Biochemist: The target is a TIGR04076 family protein from a Candidatus Bathyarchaeota archaeon: MPEALSAYSSMQRIFYSKAVKEQRLKEFEGMVDLKSCKLVGKVVKVQGECVAGHYVGEEFDFTLFSEDRDKIHRTPQVCGFLYNVLFPYVVTLQFGGSFPWEKDKNKFTAGCPDNYKVIVEIRRVEE

The starting minibinder is: NRYSVEELKEIYLDIAEKILEATGGNAKVAIAVFVMIARNTDDPNILTAAFQVMDEIYERYIKQ

Predicted structure:
């Protein structure tokens, strides 16, 4: 009986009143840093032929969230495979994180999954 | 055409796993993603999936 009831409840959606939604959000918002900051990405190295056509000096707006716009931004026009590997690090920078291997706590450098042919530097830029 | 709660939760758990792997277990960053998603929608399926994932991250990585 418990397993069957659990299966039913896992398929059911929960209707959130405006008040319940706000209560749940406030609980989690107190745990996190939702800063409105700009993220700029730049191709700093290309070693080999990039089939997506990326080149050194190419810049992108990697900002995911800003309070003065629609809050969630569309992704930049970059190679989809590159963006897929970058996304967790972009999220980390957007929400106040940093990386112990980076001397500059406002940046992240990574290579694309095609044998690191494209190297991108992403940095938090103060507004 | 909306995704089911189960479909959304599968997608969101995959995103959460990738963030946690990339950050060495930074649960607060992972939760922030779903806070942002939930704040920007009234879709009951998205809200249900997002809050369930936030609850799971909290229970597994923070409540200790």

Structural biologist: All structures and effects of edits here are inferred from computer predictions, not measured.

Biochemist: Are the binder edits K18I, M36W and N45W, one per helix, beneficial, detrimental or neutral?

Structural biologist: Neutral, by prediction, so the starting design stays the running best. Ile18 and Trp45 settle against target Pro88 and Ile14, while Trp36 takes over methionine's contacts with target Phe65, Ile72 and Phe95. The extra hydrophobic bulk brings no evident gain.

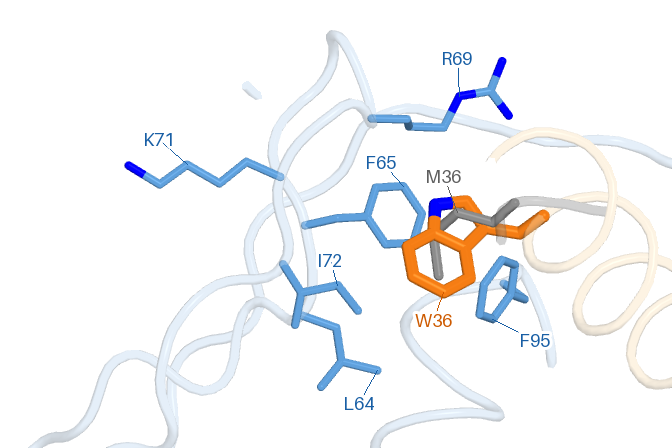
M36W beside target Phe65, Ile72 and Phe95, with the old side chain gray, the new one orange and target residues blue. Dashes in these pictures mark polar contacts in a single prediction; only those that persist from model to model count as bonds in the text.

Biochemist: How would I19V, K28R and I31W change engagement with the target?

Structural biologist: They greatly weaken predicted engagement. Ile19 in helix 1 originally rests on target Pro88, and Ile31 in helix 2 on target Phe28 and Val32. Tryptophan may crowd that patch, but the new placement is too uncertain to interpret.

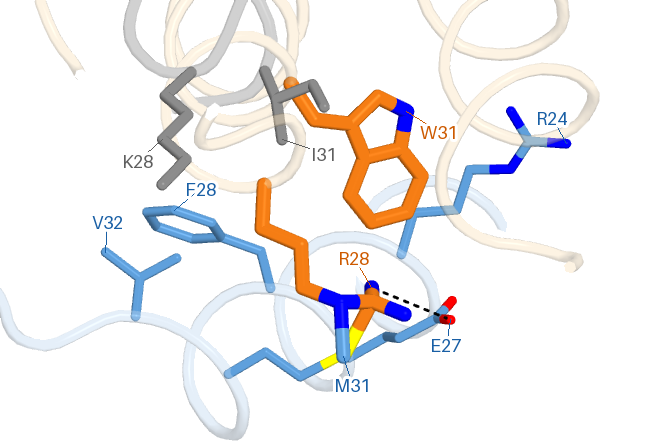
I31W and K28R with target Phe28, Met31 and Val32.

Biochemist: Is binding lower or higher after T23S, T48D and Q52R?

Structural biologist: Higher, as modelled, and this becomes the running best. Ser23 in helix 1 still meets target Thr92. In helix 3, Asp48 stays against target Ile14 without threonine's backbone hydrogen bond, and Arg52 grazes target Gln12. Binder Arg39 loses its salt bridge to target Glu22, so the contacts don't explain the gain.

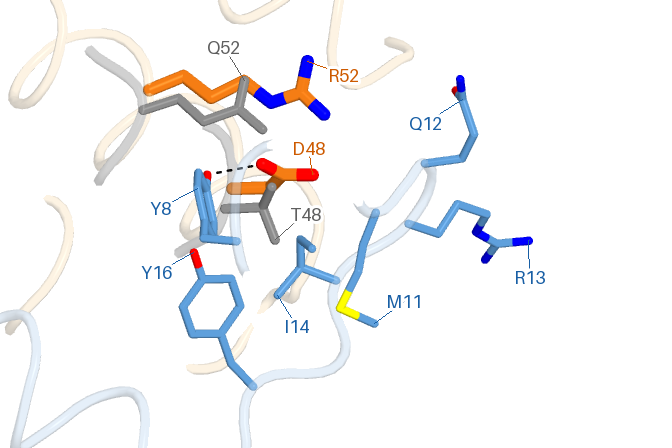
T48D and Q52R with target Gln12, Arg13 and Ile14.

Biochemist: Building on that, how would you label K28W, N40Y and Y58W?

Structural biologist: Detrimental in the prediction. In helix 2, Trp28 covers target Met31 and Val32, which lysine only brushes, and Tyr40 lies against target Phe65 and Asp70 through Ile72. Trp58 keeps target Met31. Binder Val35 loses target Phe28, so the larger rings may disturb existing packing.

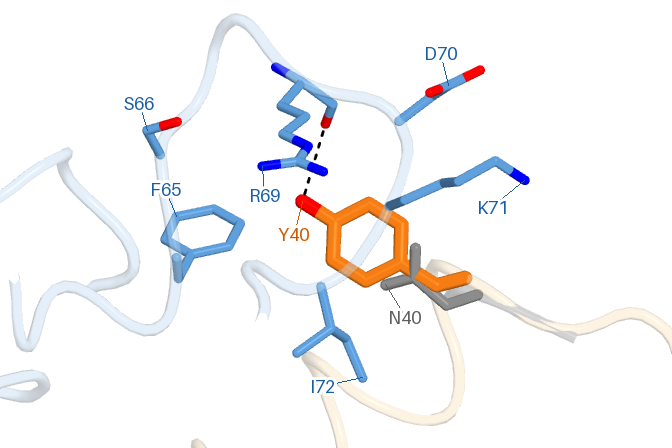
N40Y with target Phe65, Arg69, Asp70 and Ile72.

Biochemist: What do K28Q, L47M and D48P do to engagement?

Structural biologist: They are expected to weaken it. Gln28 meets target Val32, and Met47 keeps leucine's partners, target Tyr16 and Lys21. Pro48, however, lets go of target Ile14 and, lacking an amide hydrogen, may strain helix 3.

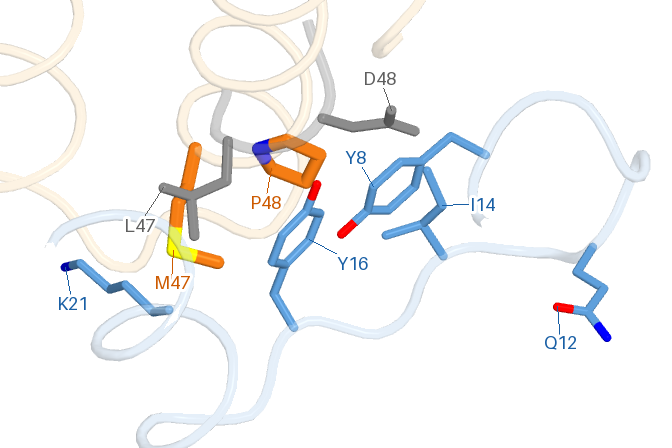
L47M and D48P with target Ile14, Tyr16 and Lys21.

Biochemist: Does binding rise or fall with K28R, R39Y and F51P?

Structural biologist: Predicted binding falls sharply. Phe51 in helix 3 nestles among target Tyr16, Arg24, Leu25 and Phe28; proline leaves that site nearly empty. Tyr39 trades salt bridges with target Glu29 and Asp70 for a hydrogen bond to Glu29. The binder's polar links to target Lys21 go too, and Arg28's new bond to the target Met31 backbone doesn't compensate.

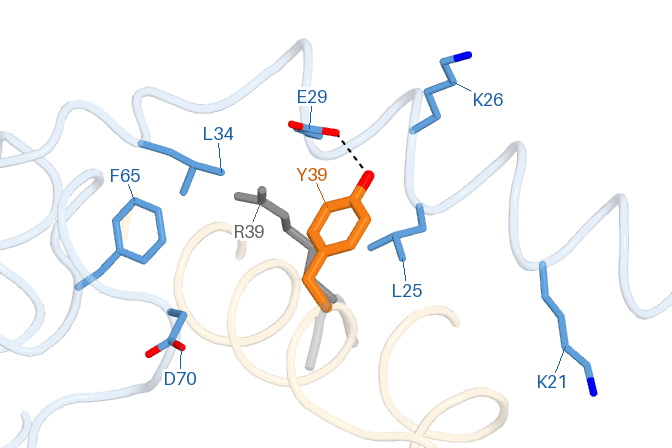
R39Y with target Leu25, Glu29 and Asp70.

Biochemist: Which label fits R39S, D42R and Y58F?

Structural biologist: Detrimental, as computed. Ser39 hydrogen-bonds to target Glu29 but cannot form arginine's salt bridges. Reversing the charge at loop position 42 removes another, with target Lys21. Those losses probably outweigh Phe58's added contact with target Phe28.

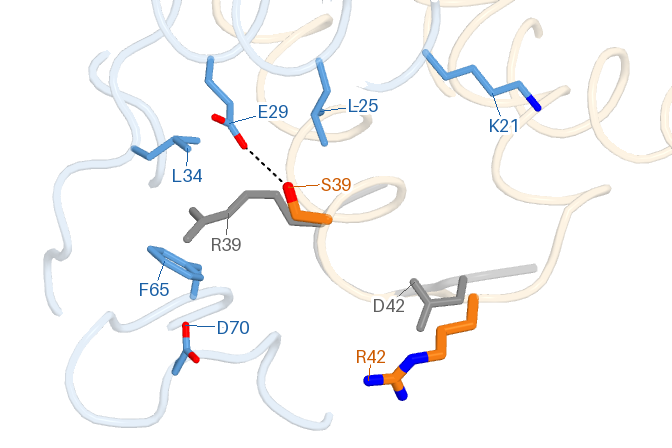
R39S and D42R with target Lys21, Glu29 and Asp70.

Biochemist: How does engagement respond to A30L, V35E and M36E in helix 2?

Structural biologist: It weakens in the model. Position 30 makes no lasting contact either way. Glu35 gives up valine's packing on target Phe28 and Glu29. Glu36 pairs with target Arg69 but loses target Ile72. Carboxylates probably suit this largely hydrophobic surface poorly.

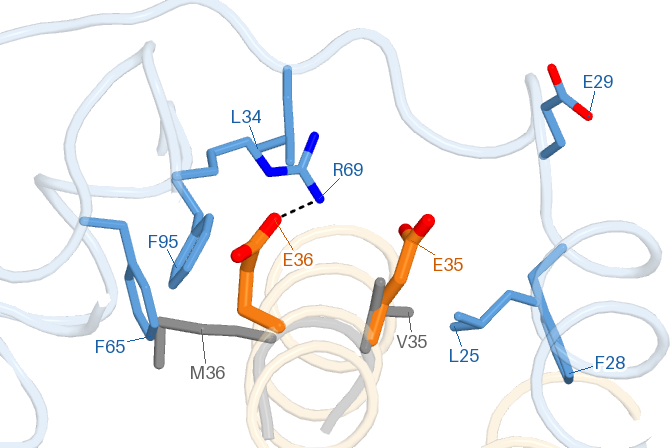
M36E and V35E with target Phe28, Glu29, Phe65, Arg69 and Phe95.

Biochemist: Is binding higher or lower with A38Q, T41Y and P44Y, around the loop after helix 2?

Structural biologist: Neither; predicted binding is essentially unchanged, so the running best stands. The binder shifts, losing its polar links to target Lys21 and the salt bridge to target Glu29. Gln38 now meets target Leu25 and Tyr41 target Ile72, perhaps compensating, while Tyr44 finds no stable partner.

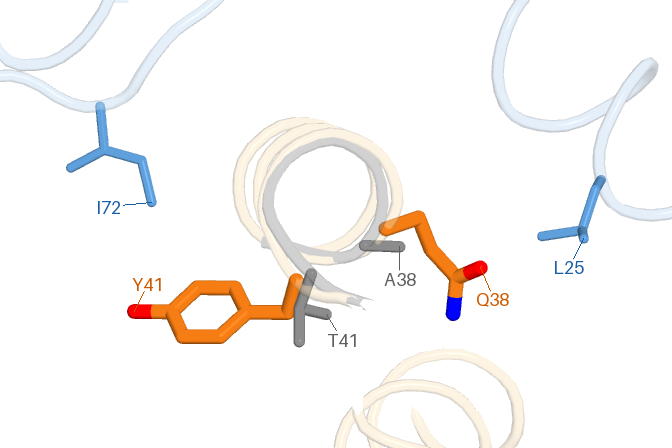
A38Q and T41Y with target Leu25 and Ile72, the old binder laid onto the new pose.

Biochemist: Are N40S, D48N and R52L beneficial, detrimental or neutral?

Structural biologist: Predicted neutral, and they aren't kept. Ser40 rests on target Ile72, and Leu52 loses arginine's faint touch on target Gln12. Asn48 meets target Arg13 and Tyr16 and hydrogen-bonds to the target Ile14 backbone, suggesting that a short polar side chain can serve here without a charge.

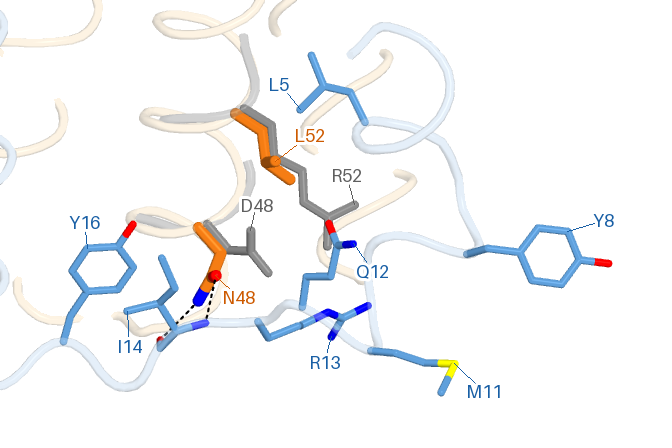
D48N and R52L with target Gln12, Arg13, Ile14 and Tyr16.

Biochemist: How would K18R, M36I and A38L affect engagement?

Structural biologist: They strengthen predicted engagement, giving a new running best. Where lysine only skims target Pro88, Arg18 lies against it and hydrogen-bonds to target Asn84. Ile36 keeps methionine's partners and adds target Leu34. Leu38 reaches target Leu25 while retaining the backbone bond to target Lys21. Each could contribute to the gain.

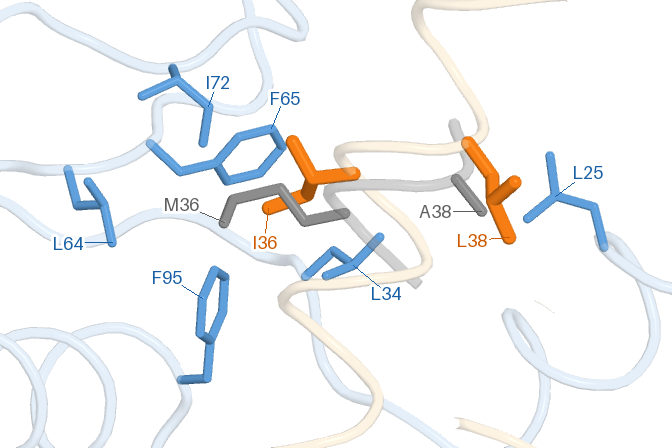
M36I and A38L with target Leu25, Leu34, Phe65, Ile72 and Phe95.

Biochemist: From there, is binding lower or higher after L38N, R39M and L47T?

Structural biologist: Much lower, the model predicts. Asn38 still touches target Leu25, but binder residues 38 and 41 lose their backbone bonds to target Lys21. Uncharged Met39 forfeits both salt bridges, and the shorter Thr47 leaves target Tyr16 and Lys21. Several neighboring anchors seem to fail together.

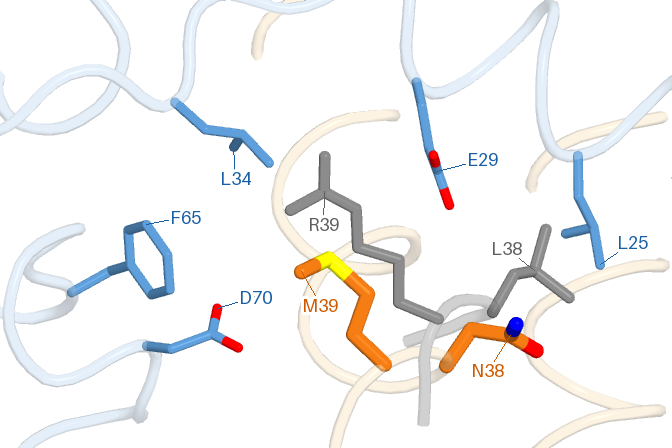
R39M and L38N with target Leu25, Glu29 and Asp70.

Biochemist: What label goes on I15V, L47F and D48Q?

Structural biologist: Strongly detrimental, by prediction. Position 15 in helix 1 remains marginal to target Phe87. In the running best, Asp48 salt-bridges target Arg13 and hydrogen-bonds to the target Ile14 backbone; Gln48 does neither. Phe47 loses target Tyr16, and the backbone bonds to target Lys21 vanish, suggesting this corner needs a precise fit.

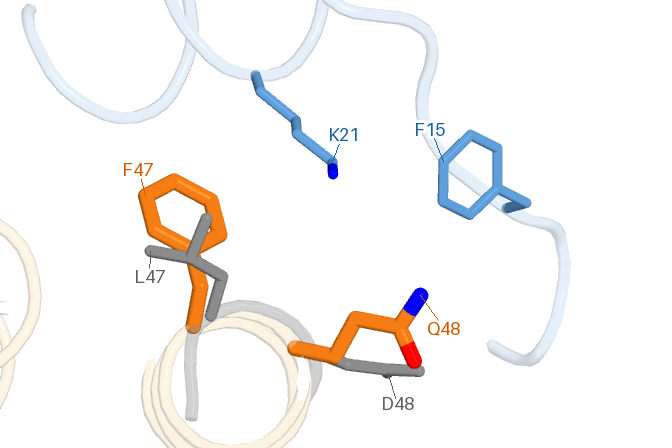
D48Q and L47F with target Phe15 and Lys21, the old binder laid onto the new pose.

Biochemist: What happens to engagement with V29I, P44E and Y58M?

Structural biologist: It is predicted to weaken. Ile29 in helix 2 keeps valine's partners, target Val91, Thr92 and Phe95. In helix 3, Glu44 gains target Phe15 and Tyr16, and Met58 adds target Phe28. Binder Arg52 loses target Met11, but the contacts offer no clear explanation.

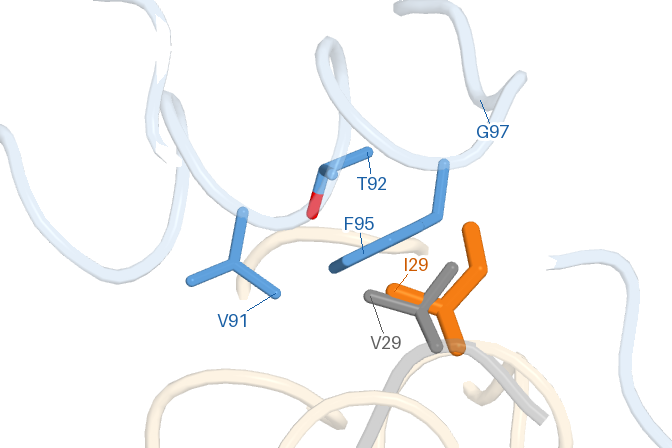
V29I with target Val91, Thr92 and Phe95.

Biochemist: Do V29I, I31R and D48E raise or lower binding?

Structural biologist: They lower modelled binding. Ile29 again keeps the same partners. Arg31 brings charge to a hydrophobic patch and loses target Val32. Glu48 retains aspartate's charge but none of its contacts, so length probably matters there.

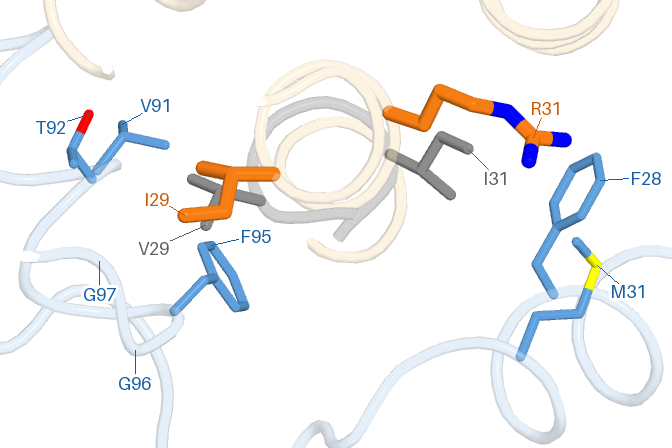
V29I and I31R with target Phe28, Met31, Val91 and Phe95.

Biochemist: How would you label K28W, I36W and R39N?

Structural biologist: Strongly detrimental, as computed. Trp28 again covers target Met31 and Val32, and Trp36 exchanges target Leu34 for Lys71. Asn39 manages only a hydrogen bond to target Glu29. Since an earlier design tolerates Trp36, the lost salt bridges are a likelier cause, though no edit is isolated.

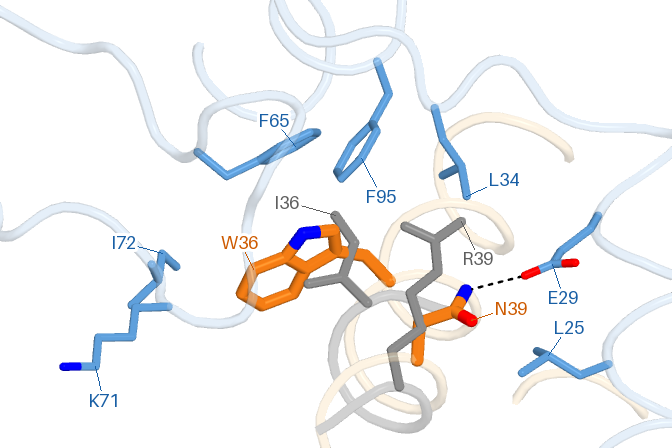
I36W and R39N with target Glu29, Leu34, Phe65, Ile72 and Phe95.

Biochemist: Which design is best overall?

Structural biologist: The one carrying K18R, T23S, M36I, A38L, T48D and Q52R. Its predicted binding is far better than the start's, and its interface is modelled with confidence: NRYSVEELKEIYLDIAERILEASGGNAKVAIAVFVIILRNTDDPNILDAAFRVMDEIYERYIKQ

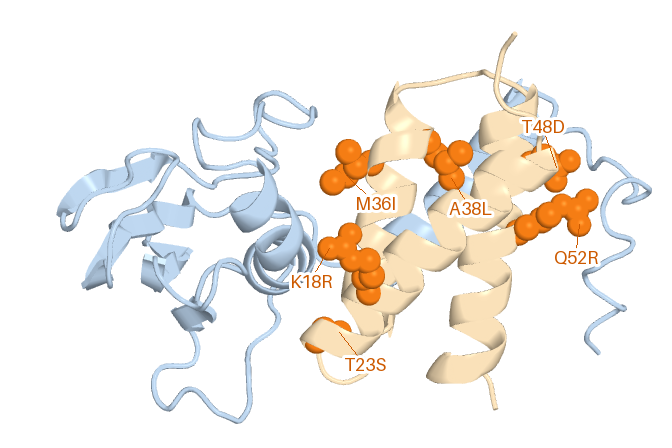
The final complex, with the target pale blue, the binder pale orange and changed side chains as orange spheres.

Biochemist: What does this target want from a binder?

Structural biologist: The predictions favor a hydrophobic center with well-placed charges around it, though grouped edits leave individual credit uncertain. On the binder, aliphatic Val29, Ile31, Val35, Ile36 and Leu38 cover the surface running from target Leu25 and Phe28 to Phe95. Leu47 lies against target Tyr16, with aromatic Phe51 alongside. Binder Arg18 reaches target Asn84, Arg39 pairs with target Glu29 and Asp70, and Asp42 with target Lys21. Position 48 suits a short polar residue near target Arg13 and Ile14.

The predictions argue against replacing Arg39 or Leu47, putting charge at 31, 35 or 36, lengthening 48, or placing proline within helix 3. Extra aromatic bulk brings no predicted gain in these designs, even where it adds contacts.